Substitutions in a minibinder against an ArsR family transcriptional regulator

The target was a transcriptional regulator of the ArsR family: MGQDSRDRITLLPSEAGGVEMVAKFFRALGDPTRLRLLEFLLHGEHTVGECVSHVGLAQGRVSTHLACLADCGYVTARRDGRRTFYTVTDPRVADLILQARSLAADNAAALAACIRITPSSEESTR

The starting binder was: SLFDRYSKEKIIQMMEIMFDIVVAASSQKLKDLAIEFHRALLVAQQNPTEENLEEAEKVFKKIKKELEKNKEELRKLYEEFQEVLQ

Backbone model:
């Protein structure tokens, strides 16, 4: 029977914020549709229906993207009767996205020329 | 407060302009203020305490001044921001 004791702490704190977890956190943003939804939600609280109208995709697909963002901690859901609202509640998410836009813009030519990073999807074309 | 003087749509427009500033501006000081202002607006929008509304007003004054200093570089964004403020 083990003493699954308190000294498992060496396994948890560094692993909870480790590279694998951070990489997964950023992979959630590797989809342009999820980025469009996240940026839309940075400016205010919206229903699933408003998100559907914003990105122009089927509701099931939008709902899956929103669930992914919520599971990863980028957005929070709030129920009000039969409607679900999504929004960004942690201001660090806004900080992260605006810094990412600033950095990506500073390096746009290099990013456009880079062949080592493959496109994630063509479904998110404008 | 800003939220009494400006409509919800104008507050959203201010936040959208901050997105454009961080892409277009050369000044790191202006980019940092744009991020700070967007954050202050988001926080006050979600939780309009006196403290949060005062912070948004404080950063609003800073971003106005700094954008004015950069209006030659950012003419279009400066004009968009001034239009929102009317």
């Amino acid at each position: 029977m083990g003493q699954d004791s308190r000294d498992r702490i060496t396994l948890l704190p560094s692993e909870a914020g480790g590279v694998e977890m951070v990489a997964k956190f950023f992979r959630a943003l590797g989809d342009p549709t999820r980025l469009r939804l996240l940026e839309f939600l940075l400016h205010g609280e919206h229903t699933v229906g408003e998100c559907v109208s914003h990105v122009g995709l089927a509701q099931g697909r939008v709902s899956t993207h929103l669930a992914c963002l919520a599971d990863c901690g980028y957005v929070t859901a709030r129920r009000d009767g039969r409607r679900t609202f999504y929004t960004v509640t942690d201001p660090r998410v806004a900080d992260l996205i605006l810094q990412a836009r600033s950095l990506a813009a500073d390096n746009a030519a290099a990013l456009a020329a880079c062949i080592r990073i493959t496109p994630s999807s063509e479904e998110s074309t404008r | 407060s800003l939220f009494d003087r400006y409509s919800k749509e104008k507050i959203i427009q201010m936040m959208e302009i901050m997105f454009d500033i961080v892409v277009a501006a050369s000044s790191q000081k202006l980019k940092d203020l744009a991020i700070e202002f967007h954050r202050a607006l988001l926080v006050a929008q979600q939780n309009p305490t006196e403290e949060n509304l005062e912070e948004a007003e404080k950063v609003f004054k800073k971003i106005k001044k700094e954008l004015e200093k950069n209006k030659e570089e950012l003419r279009k964004l400066y004009e968009e921001f001034q239009e929102v403020l009317q």

Nothing was measured in the laboratory, and all structures and outcomes were computational predictions.

The first variant changed binder Glu16 to His and His38 to Asn. Both original residues lay against target His43, and His38 also met target Leu98. Compared with the starting design, which served as the template, the variant was predicted to bind less well. It could not be placed reliably on the target, and neither substitution could be blamed alone.

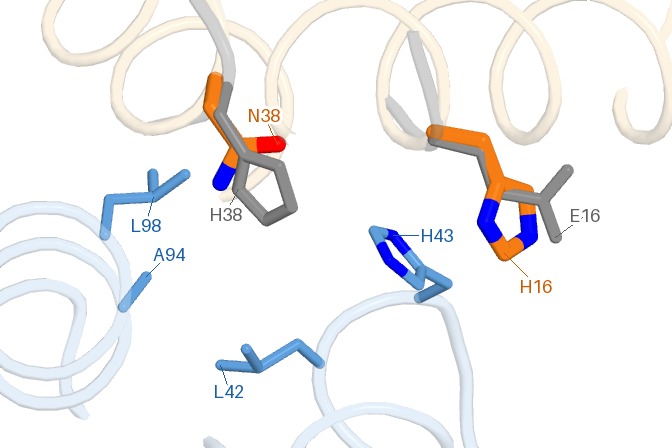
His38 to Asn and Glu16 to His, with old side chains in gray, new ones in orange, and target Leu42, His43, Ala94 and Leu98 in blue. Throughout, dashed lines are the polar contacts of just the one model drawn; the text goes by what most predictions agree on, which may be fewer bonds.

Binder Lys31, which formed a hydrogen bond with target Ser102 and a salt bridge with target Asp106, was changed to Asn. The substitution greatly weakened predicted binding. No dependable complex emerged, but a short, neutral amide would presumably lack both the reach and the charge to pair with the aspartate.

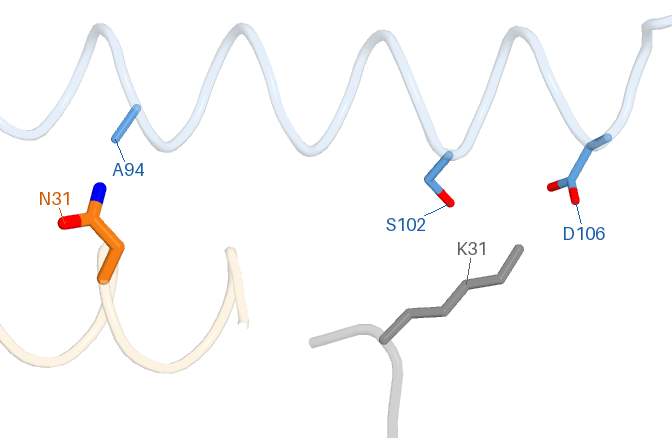
Lys31 to Asn, overlaid on the template's pose, with target Ala94, Ser102 and Asp106.

Met15 to Glu replaced a binder side chain that rested on target His43. Binding was expected to deteriorate. The new arrangement was uncertain, although a carboxylate may have been costly to shield from water where methionine had fitted.

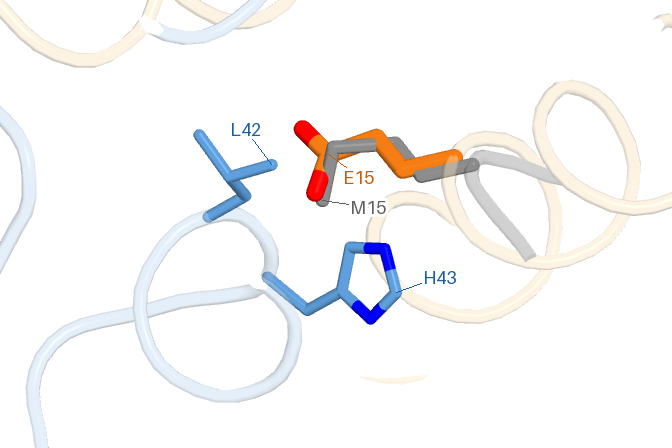
Met15 to Glu, with target Leu42 and His43.

Binder His38 to Leu was combined with Gln45 to Leu. The histidine had contacted target His43 and Leu98, while the glutamine only grazed His43. Against the template, predicted binding was judged far worse. With no trustworthy placement, the removal of polar groups near target His43 was only one possible cause.

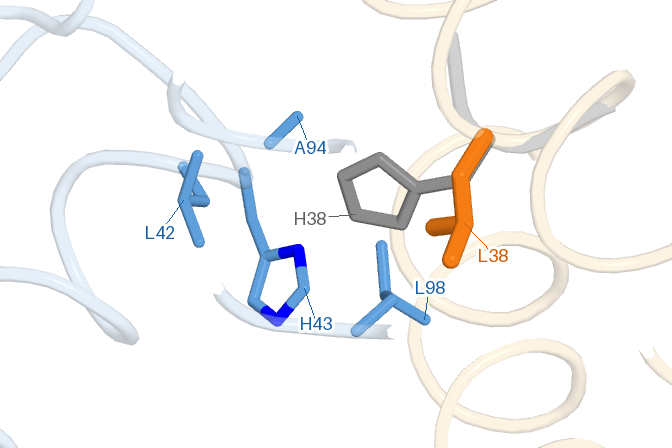
His38 to Leu, overlaid on the template's pose, with target Leu42, His43, Ala94 and Leu98.

Binder Met18, in marginal contact with target Leu98, became Leu. This weakened modelled binding and left the binder's position unresolved. So slight an original contact did not explain the loss.

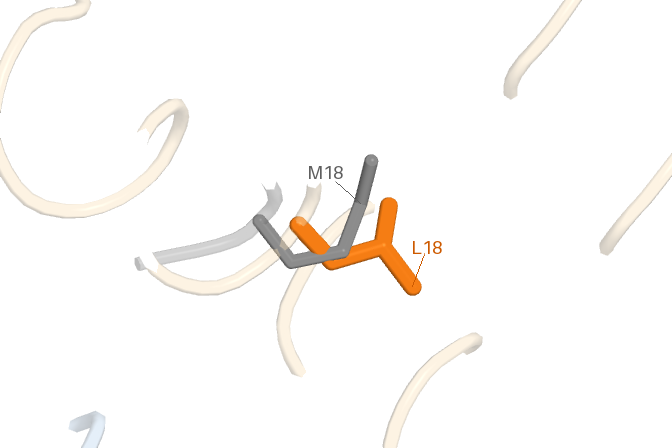
Met18 to Leu, with no target residue near enough to be drawn.

The binder's Leu42, which sat against target Pro91, was changed to Phe. Binding was predicted to improve, and this variant became the template. The ring kept the proline contact and reached the target's own Leu42 and its loop residues Val88, Thr89 and Asp90. A broad aromatic face probably covered this patch more fully than leucine could.

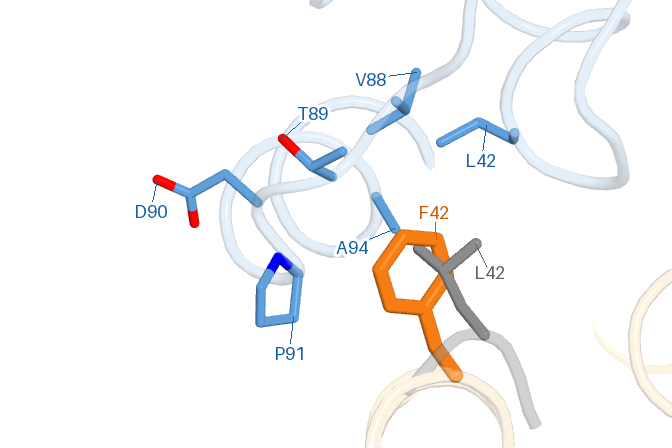
Binder Leu42 to Phe, with target Leu42, Val88, Thr89, Asp90, Pro91 and Ala94.

Binder Phe42, spread across that patch, was then changed to Gln. In comparison with the new template, computed binding was worse. Glutamine merely brushed target Val88, Asp90, Pro91 and Ala94, suggesting that a slender polar side chain could not reproduce the ring's packing.

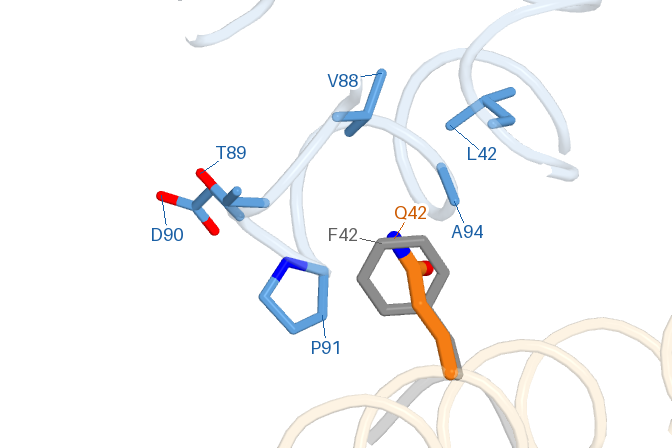
Phe42 to Gln, with target Leu42, Val88 through Pro91, and Ala94.

Glu16 to Lys reversed the charge of a binder residue lying against target His43. The substitution strengthened predicted binding and was carried forward. Lysine touched the same histidine and gained no partner, so the contacts offered no clear explanation, though longer-range electrostatics may have contributed.

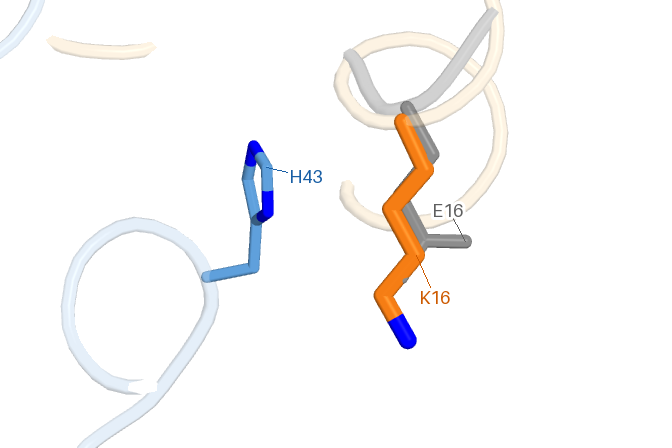
Glu16 to Lys, with target His43.

The next variant paired binder Ser1 to Asn with Phe19 to Ser. Ser1 had no persistent contact, whereas Phe19 lay among target Glu39, Leu42, His43, Ile97, Leu98 and Arg101. Binding was expected to stay about the same, and the template was kept. Asn1 found no lasting partner, Ser19 formed a hydrogen bond with target Arg101, and binder Val22 lost touch with target Leu98. The polar bond may have offset the lost packing, or the ring may have contributed less than its many neighbors implied.

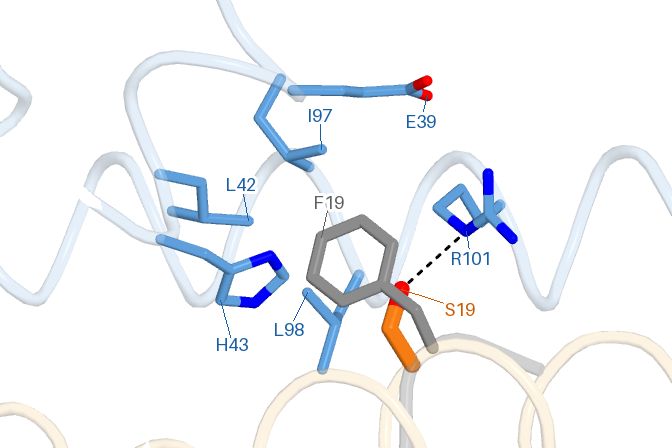
Phe19 to Ser, with target Glu39, Leu42, His43, Ile97, Leu98 and Arg101.

Binder Val22 to Lys was tried with Lys31 to Met. In the template, the valine touched target Leu98 and the lysine paired with target Asp106. The variant was judged far worse in predicted binding, and its placement was unreliable. A charge beside the leucine could have hurt, and removing the salt bridge was a plausible cause shared with Lys31 to Asn.

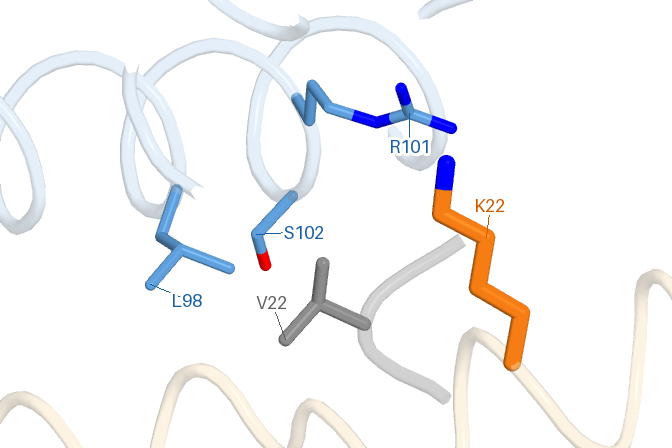
Val22 to Lys, overlaid on the template's pose, with target Leu98, Arg101 and Ser102.

Binder His38, then hydrogen-bonded to target His43 and resting on target Leu98, was changed to Phe. This sharply weakened modelled binding. The new ring contacted target Leu42, His43, Ala94 and Leu98, but binder Met15 parted from target His43 and binder Phe19 from target Leu42. Binder Gln46 also moved its hydrogen bond from the backbone of target Thr89 to that of Val88. The larger, nonpolar ring seemed to gain its contacts at its neighbors' expense.

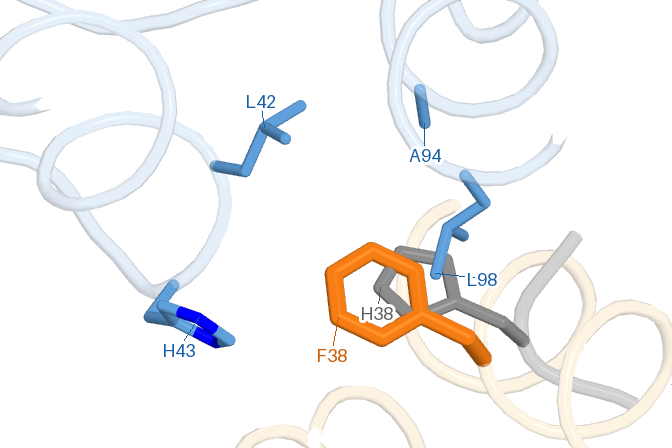
His38 to Phe, with target Leu42, His43, Ala94 and Leu98.

Binder Ile12, which only skimmed target His43, became His. Binding was predicted to decline, even though the new residue settled against target His43 and formed a hydrogen bond with its backbone. The contacts did not account for the result, although a new hydrogen bond need not repay the cost of displacing water.

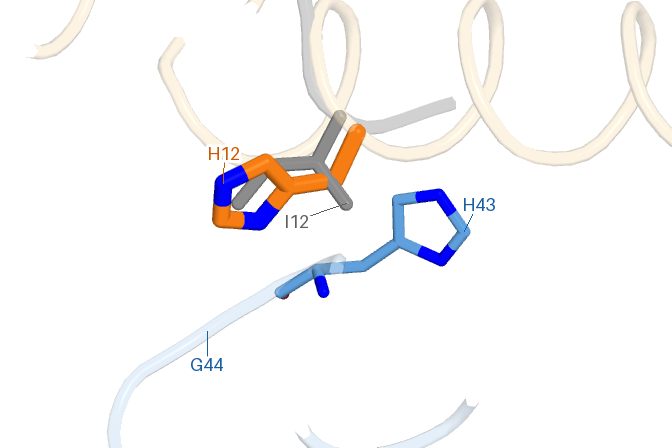
Ile12 to His, with target His43 and Gly44.

Binder Phe19 to Glu was combined with Gln46 to Arg. Phe19 had occupied the patch around target His43, Leu98 and Arg101, while Gln46 lay against target Thr89 and bonded to its backbone. Predicted binding was judged better, and both substitutions entered the template.

Glu19 touched target His43 and Leu98, formed a hydrogen bond with His43, and made a backbone hydrogen bond with target Arg101. Arg46 formed hydrogen bonds with target Thr87 and the backbone of target Leu41, Leu42 and Val88. Elsewhere, binder Asp20 gained a salt bridge with target Arg101, and binder Val23 and Phe42 met target Ala105 and Leu42, respectively, while binder His38 lost its bond to target His43. Arginine's long reach and multiple donors probably suited the backbone carbonyls, and glutamate its polar neighbors, but the credit could not be divided.

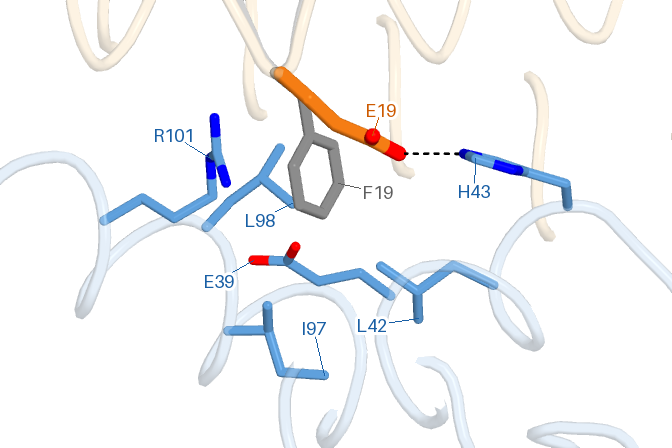
Phe19 to Glu, with target Glu39, Leu42, His43, Ile97, Leu98 and Arg101.

Binder Phe42, now covering target Leu42, Val88 through Pro91, and Ala94, was changed to Thr. The substitution greatly weakened computed binding. Threonine scarcely reached target Leu42, and binder Arg46 came to rest on target Thr89, losing its bonds to target Leu41, Leu42 and Thr87. The ring therefore appeared both to fill the patch and to help position the arginine.

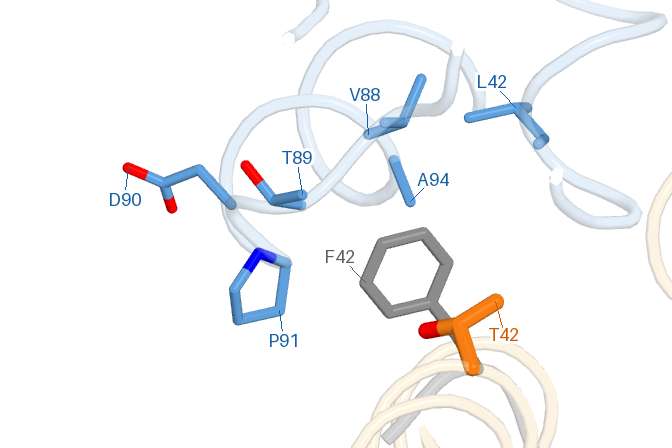
Phe42 to Thr, with target Leu42, Val88 through Pro91, and Ala94.

Binder Ile35 to Leu came with Arg39 to Ala. The isoleucine had touched target Leu98 and Gln99, while the arginine lay along target Pro91 and formed a salt bridge with target Asp95. Binding was expected to deteriorate severely. Leu35 retained only the Leu98 contact, Ala39 had no stable partner, and binder Glu19 lost its backbone hydrogen bond with target Arg101. The missing salt bridge was a likely contributor, though it was not tested separately.

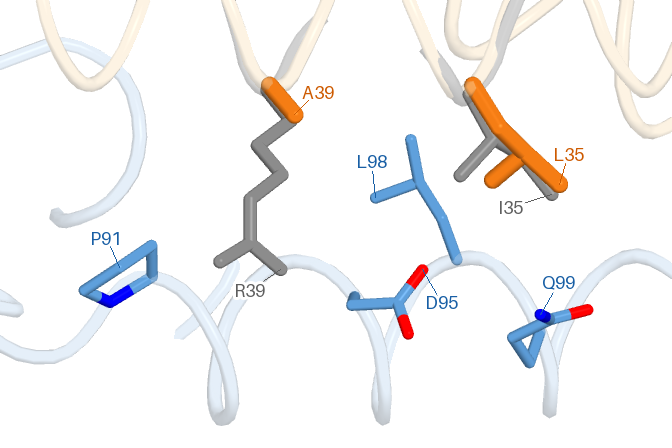
Ile35 to Leu and Arg39 to Ala, with target Pro91, Asp95, Leu98 and Gln99.

Binder Glu19 to Arg was paired with Gln45 to Ser. The glutamate had engaged target His43, Leu98 and Arg101, and the glutamine had bonded to the backbone of His43. Set against the template, the variant was predicted to bind far worse. Arg19 still touched target His43 and Leu98 but made no hydrogen bonds to the target, and Ser45 had no lasting contact. The salt bridge from binder Asp20 to target Arg101 disappeared, as did the contacts of binder Val23 with target Ala105 and binder Phe42 with target Leu42. Repulsion between the arginines and serine's short reach may both have played a part.

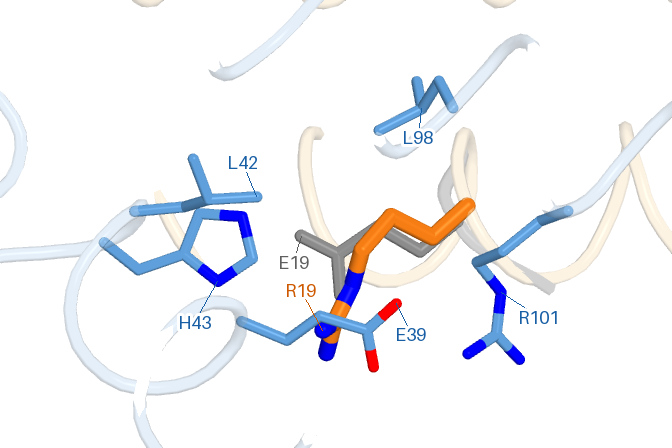
Glu19 to Arg, with target Glu39, Leu42, His43, Leu98 and Arg101.

The best design overall carried Glu16 to Lys, Phe19 to Glu, Leu42 to Phe and Gln46 to Arg. Its interface was modelled with confidence, and it was predicted to bind far better than the starting design.

Its sequence was: SLFDRYSKEKIIQMMKIMEDIVVAASSQKLKDLAIEFHRALFVAQRNPTEENLEEAEKVFKKIKKELEKNKEELRKLYEEFQEVLQ

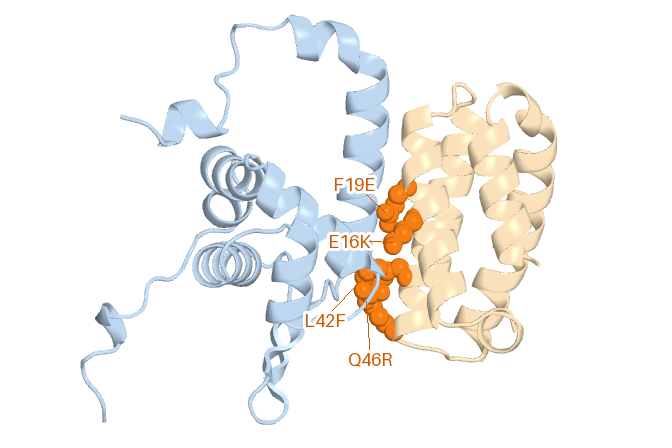
The whole final complex, with the target in pale blue, the binder in pale orange, and side chains that differ from the start as orange spheres.

The predictions favored a binder whose second helix combined aromatic packing with long, basic side chains. Position 42 was best served by Phe over the target loop from Val88 to Pro91, where Leu, Gln and Thr all did worse. Binder Lys31 and Arg39 paired with target Asp106 and Asp95, and every variant lacking either fared far worse, although only Lys31 was changed alone. Binder His38, beside target Leu98, was best left intact.

On the first helix, the predictions preferred Ile12, Met15 and Lys16 near target His43, along with Met18. Binder position 19 did not require a ring, and Glu there, facing target His43 and Arg101, was favored together with binder Arg46 reaching the target backbone. The predictions argued against shrinking position 42, removing the salt bridges, putting Phe at position 38, or combining Arg19 with Ser45. Added contacts alone, as at binder positions 12 and 38, did not ensure better predicted binding.